Target, a bacterial DUF4242 domain-containing protein: MPKFIIERELPGAGALPQQELKAISQKSCDVLREMGPEVQWLESYITGDKIYCVYIAPNEGLIREHAQKGEFPINSVSRVMNVIDPTTAE

Starting binder, a nanobody: QVQLVESGGGLVQAGGSLRLSCAVSGRTDYTFYAGWFRQAPGKEREFVATIRWYTGETLYADSVKGRFTISRDTAKNMVFLQMNSLKIEDTALYYCAVSESLRGEPPTRPEEYKYWGQGTQVTVSS

Predicted structure:
Amino acid sequence: MPKFIIERELPGAGALPQQELKAISQKSCDVLREMGPEVQWLESYITGDKIYCVYIAPNEGLIREHAQKGEFPINSVSRVMNVIDPTTAE
Amino acid sequence: QVQLVESGGGLVQAGGSLRLSCAVSGRTDYTFYAGWFRQAPGKEREFVATIRWYTGETLYADSVKGRFTISRDTAKNMVFLQMNSLKIEDTALYYCAVSESLRGEPPTRPEEYKYWGQGTQVTVSS
Repeated sequence: MPKFIIERELPGAGALPQQELKAISQKSCDVLREMGPEVQWLESYITGDKIYCVYIAPNEGLIREHAQKGEFPINSVSRVMNVIDPTTAE
Repeated sequence: QVQLVESGGGLVQAGGSLRLSCAVSGRTDYTFYAGWFRQAPGKEREFVATIRWYTGETLYADSVKGRFTISRDTAKNMVFLQMNSLKIEDTALYYCAVSESLRGEPPTRPEEYKYWGQGTQVTVSS
């Protein structure tokens, strides 16, 4: 199943209070329950003004449907073609 | 579902003050912005002010900056609009609205708001 990295611009993302992070997470989970098990949220990395989300889904269309239903920003969607780490050098 | 009920409108003389209140009920966890809009007879709904619910950051229309203050009470799920130095041109039906969207910049357009109250009338007389 393909993996995607989604870039979301959200000004002040790195300073969001825990209550808002909880609300955002709950909304994402509620949308995923509506859509069914084919779209899986793995994790998200929150930087100063951006959120980078990692998802597993059959296609990019379902990633964009999740963002539409959740009213989340979606600035780019990139399919993960490969993963490397220090062991790749060995 | 979110329900919004405005109160506090009325008749006031120019230069006077009013405070509008909006009670937000139902599923309120996804209230990311709460705002005020107004509509004068024969005109489209216009942006007045918005507040980011969880952070308290505010944005105002240029026509009301320095005179109006938006605030919220997260414990009571209330939104307020303190209106000072009122002018005749502030006469309108004032609407409270909630946006559940996290897209882009603070929402200033009516279509970015999902839930609306029925409005409270503010009439400013000379």

The site combines the target's helical Q19, E20, A23, I24, K27 and D30 with loops around L10 and E71. The binder's CDR1 and CDR2 lie along the helical face, while CDR3 reaches the loops. Numbering is sequential along each chain, not by an antibody scheme.

All structures and outcomes here are computed, not measured, and real binding may differ. Each trial alters the template, the best binder so far.

## Trial 1

After R to Y at position 27, R to Y at 52 and G to S at 104, predicted affinity falls sharply. The variant has no reliable placement. The two arginines form salt bridges with target D30 and E20 respectively, and neutral tyrosines probably cannot replace that attraction.

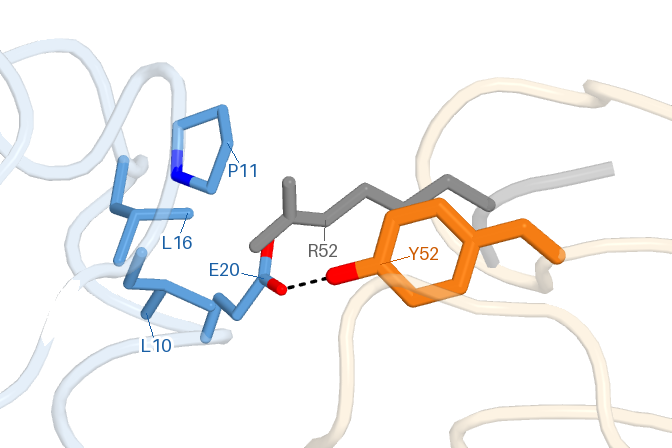
R to Y at 52 near target L10, P11, L16 and E20, with the old side chain gray, the new orange and target residues blue. Here and below, any dashes link polar atoms that lie close in one sampled model; only those that persist from model to model count as bonds in the text.

## Trial 2

It would seem that Y to V at position 30, L to D at 102 and G to A at 104 leave predicted affinity far lower. No dependable complex emerges. Valine lacks the hydroxyl for hydrogen bonding to target D30, and aspartate brings charge where leucine meets the target's nonpolar L10, I24 and F72. Either could be costly.

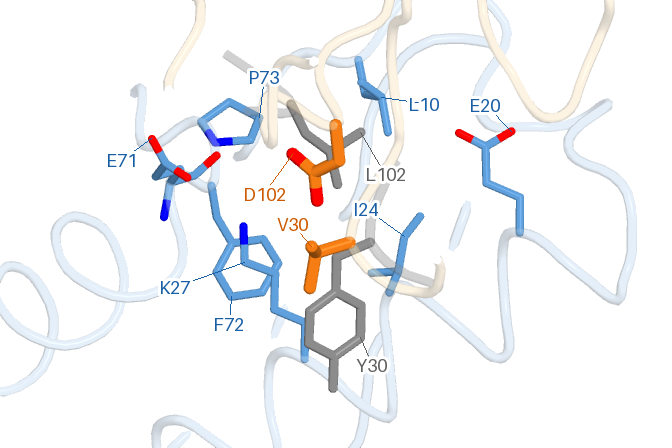
L to D at 102 and Y to V at 30, overlaid on the template's pose, with target L10, I24, K27 and F72.

## Trial 3

Swapping Y to R at position 54, S to Y at 101 and E to S at 105 greatly weakens modelled binding. The binding geometry becomes uncertain. Possible causes are losing the ring that rests on target Q19, E20 and A23, or adding bulk beside target E71.

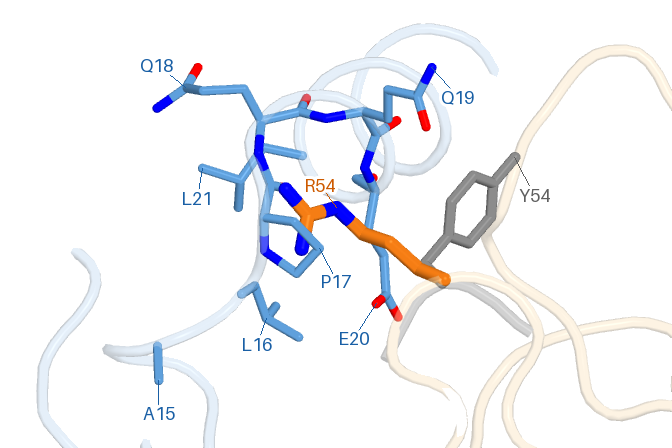
Y to R at 54, overlaid on the template's pose, with target P17, Q19 and E20.

## Trial 4

With Y to K at position 30 and Y to R at 54, predicted binding is far worse than the template's. Again no convincing pose forms. Positive charges might seem suited to target D30 and E20, but flexible chains apparently do not substitute for this pair of rings.

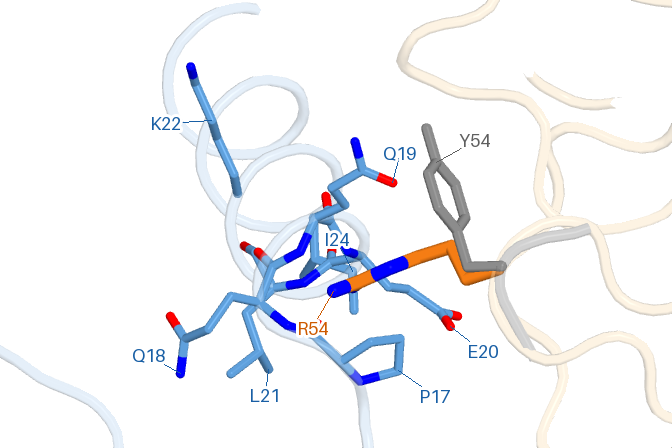
Y to R at 54, overlaid on the template's pose, with target Q19, E20 and I24.

## Trial 5

For R to F at position 27 and R to I at 52, the prediction is much weaker binding. The complex is unresolved. Only the two salt-bridging arginines change, suggesting that at least one is needed.

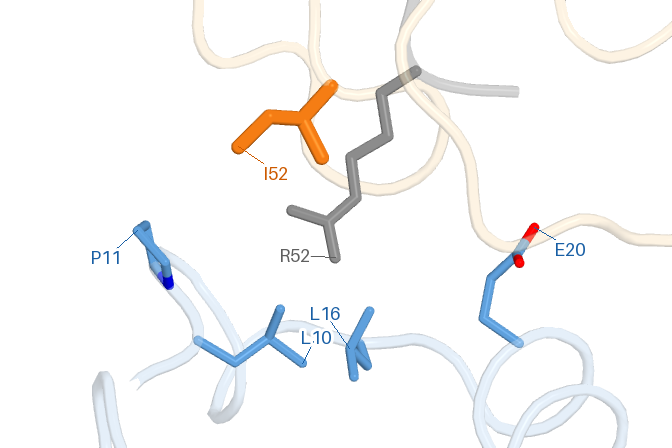
R to I at 52 near target L10, P11, L16 and E20.

## Trial 6

Expected affinity drops after Y to Q at position 30, R to H at 103 and E to G at 105. Glutamine keeps contact with target K27 and the hydrogen bond to D30, but loses Q26. Histidine gives up arginine's hold on target Q68 and E71, and binder L102 loses its backbone hydrogen bond to E71. These losses plausibly outweigh the few new contacts.

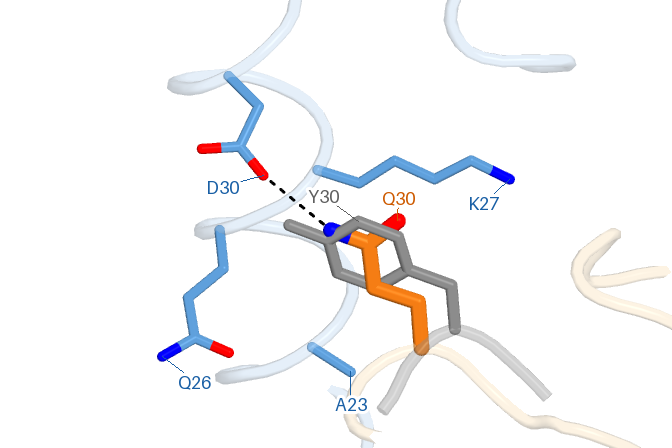
Y to Q at 30 with target A23, Q26, K27 and D30.

## Trial 7

T to V at position 31, T to S at 55 and E to T at 100 appear to raise predicted affinity. Binder E100 sits near the like-charged target E71. Threonine hydrogen-bonds to it instead, while keeping the backbone bond to target K27. This is the likeliest benefit, though it is not isolated: binder V31 makes no lasting contact and S55 only grazes target P17. All three swaps enter the template.

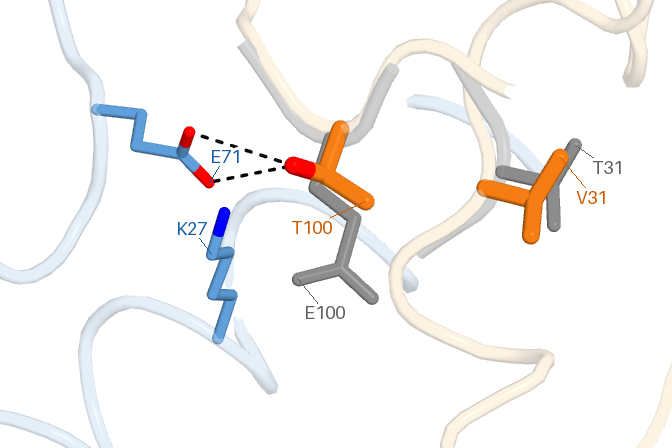
E to T at 100 and T to V at 31, with target K27 and E71.

## Trial 8

Changing D to S at position 29, S to T at 55 and T to E at 100 weakens modelled binding. Serine removes a like-charge pairing with target D30, and threonine settles against target P17. However, glutamate again faces target E71 in place of a hydrogen bond, which fits a preference for a neutral residue at 100.

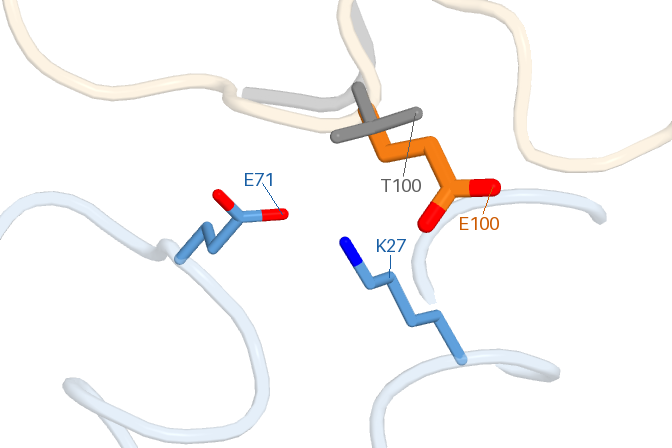
T to E at 100 with target K27 and E71.

## Trial 9

With Y to F at position 33 and E to T at 105, predicted binding roughly equals the template's. Position 33 has no stable target contact, and either side chain at 105 only brushes target P11. Neither swap is kept.

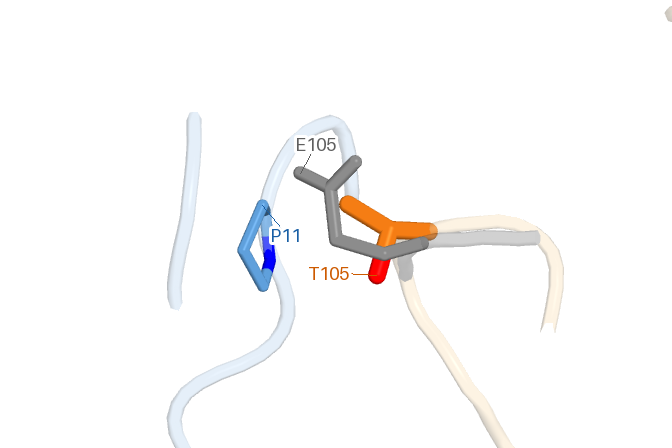
E to T at 105 beside target P11.

## Trial 10

For Y to E at position 54, R to K at 103 and K to R at 114, the forecast is far weaker binding. Glutamate loses target A23 and puts an acid beside E20, while the other swaps conserve charge at marginal contacts. Binder L102 also loses target F72 and its backbone bond to E71. The new acid is the main suspect.

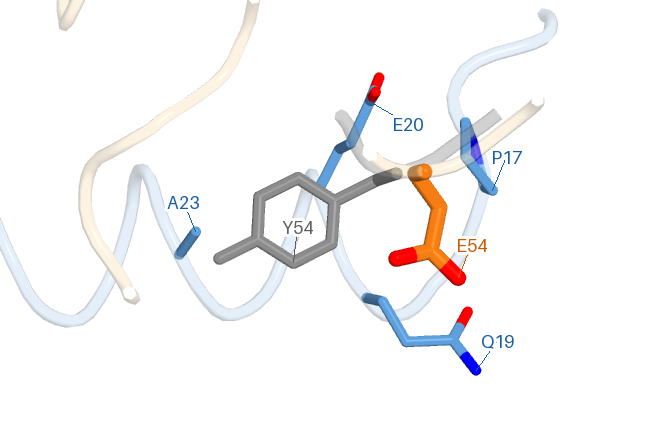
Y to E at 54 with target P17, Q19, E20 and A23.

## Trial 11

Predicted affinity improves after Y to F at position 33, E to T at 57 and E to T at 105. Binder T105 now rests against target P11. Only the swap at 57 separates this from trial 9, so it makes the difference in this combination. That residue has no persistent target contact, leaving the mechanism unclear. All three swaps carry forward.

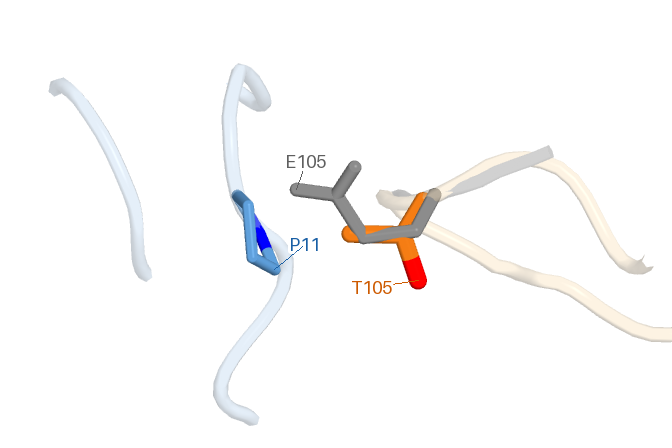
E to T at 105 beside target P11.

## Trial 12

Y to F at position 54, L to V at 102 and G to A at 104 seem to leave expected affinity far lower. Phenylalanine preserves the tyrosine's contacts, but the shorter valine loses target L10 and P73. Alanine meets target L10 and P11, while binder T105 leaves P11. An underfilled nonpolar patch is one explanation.

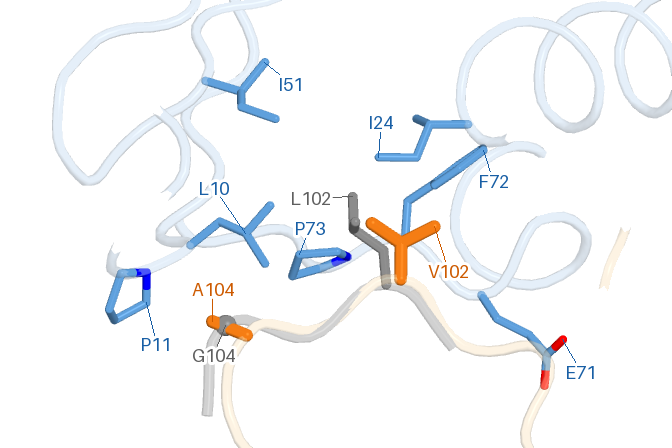
L to V at 102 and G to A at 104, with target L10, P11, I24, F72 and P73.

## Trial 13

Swapping L to V at position 102 and G to I at 104 sharply weakens predicted binding. Isoleucine reaches target L10, P11 and L16, but valine loses target P73 and binder T105 again leaves P11. Valine may be too small, or the loop may need glycine's flexibility. These trials cannot separate the two.

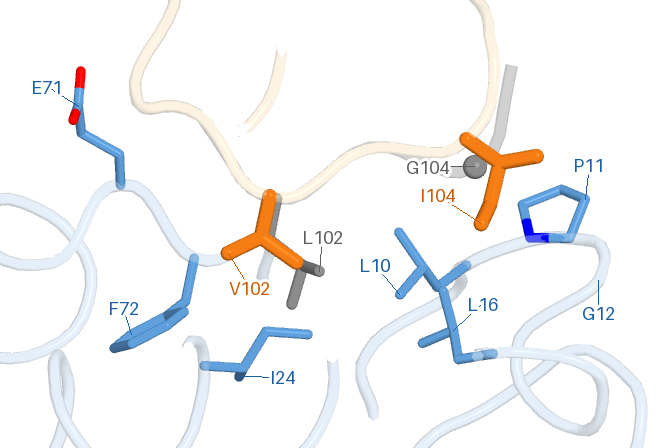
L to V at 102 and G to I at 104, with target L10, P11, L16, I24 and F72.

## Trial 14

With S to N at position 101 and T to E at 105, modelled binding is about level with the template's. Asparagine touches target E71 without serine's hydrogen bond, and glutamate loosens contact with target P11. A new salt bridge from binder K114 to target E71 may compensate. The template stays.

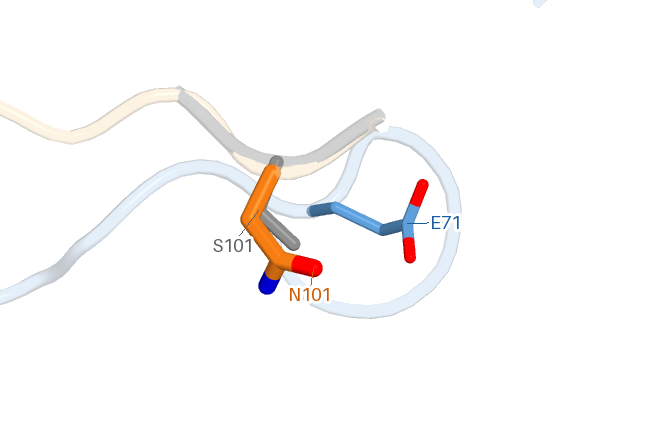
S to N at 101 beside target E71.

## Trial 15

For F to L at position 32 and L to F at 102, the prediction is stronger binding. Leucine at 32 keeps target E20 and I24 but releases A23. The ring at 102 retains target L10, I24, F72, P73 and the backbone bond to E71, and adds L16 and I51. Fuller nonpolar packing probably helps, although neither swap is tested alone. Both join the template.

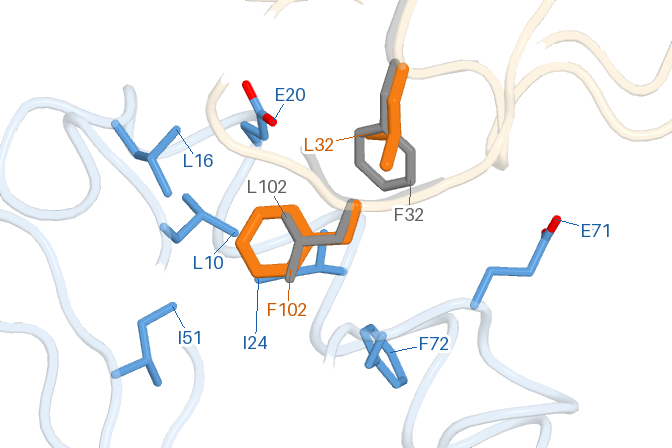
L to F at 102 and F to L at 32, with target L10, L16, E20, I24, I51 and F72.

## Trial 16

Expected affinity falls steeply after R to D at position 27, F to E at 102 and G to E at 104. No trustworthy pose remains. Aspartate would repel target D30, and the glutamates would bring charge to the nonpolar surface around target L10.

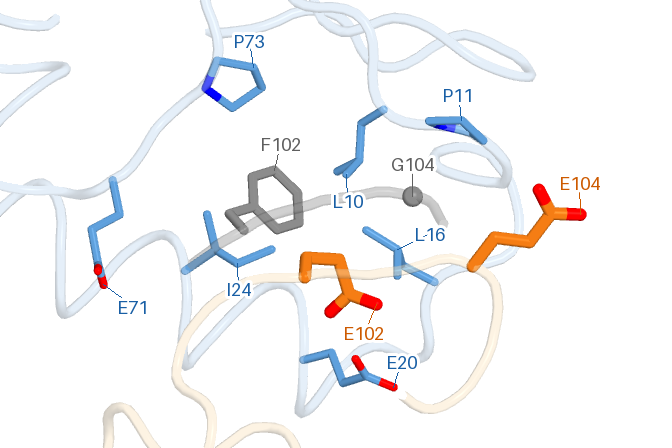
F to E at 102 and G to E at 104, with target L10, P11, L16, I24 and P73.

## What the predictions favor

The best design, from trial 15, has a confidently modelled interface and is predicted to bind far better than the start: QVQLVESGGGLVQAGGSLRLSCAVSGRTDYVLFAGWFRQAPGKEREFVATIRWYSGTTLYADSVKGRFTISRDTAKNMVFLQMNSLKIEDTALYYCAVSTSFRGTPPTRPEEYKYWGQGTQVTVSS

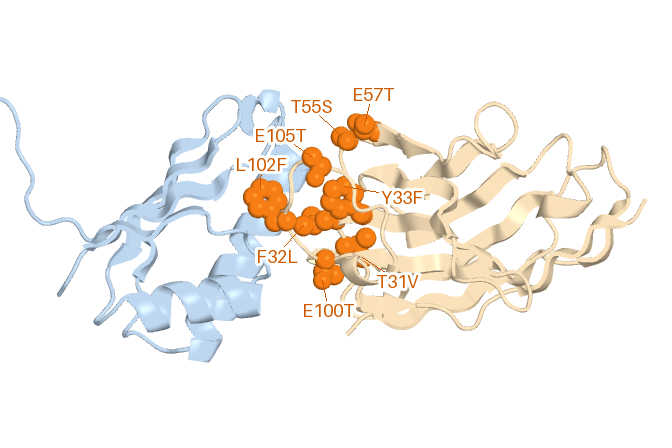
The final complex, with the target pale blue, the binder pale orange and side chains that differ from the start as orange spheres.

The predictions favor a large hydrophobic side chain at binder position 102, with F covering target L10, L16, I24, I51, F72 and P73 while its backbone bonds to E71. Binder L32 adds packing on target I24. Position 100 appears to suit a neutral hydrogen-bonding residue such as T beside target E71, and T at 57 helps in combination for reasons the contacts do not reveal.

Along the helical face, the modelled interface rests on binder R27 and R52 pairing with target D30 and E20, binder Y30 meeting target K27 and D30, and binder Y54 covering target Q19, E20 and A23.

On this evidence, drawn entirely from combined swaps, avoid removing both arginines, placing charge at 54, returning an acid to 100, or making 102 smaller or acidic. Keep G at 104 too, since every replacement occurs in a variant predicted to bind far worse.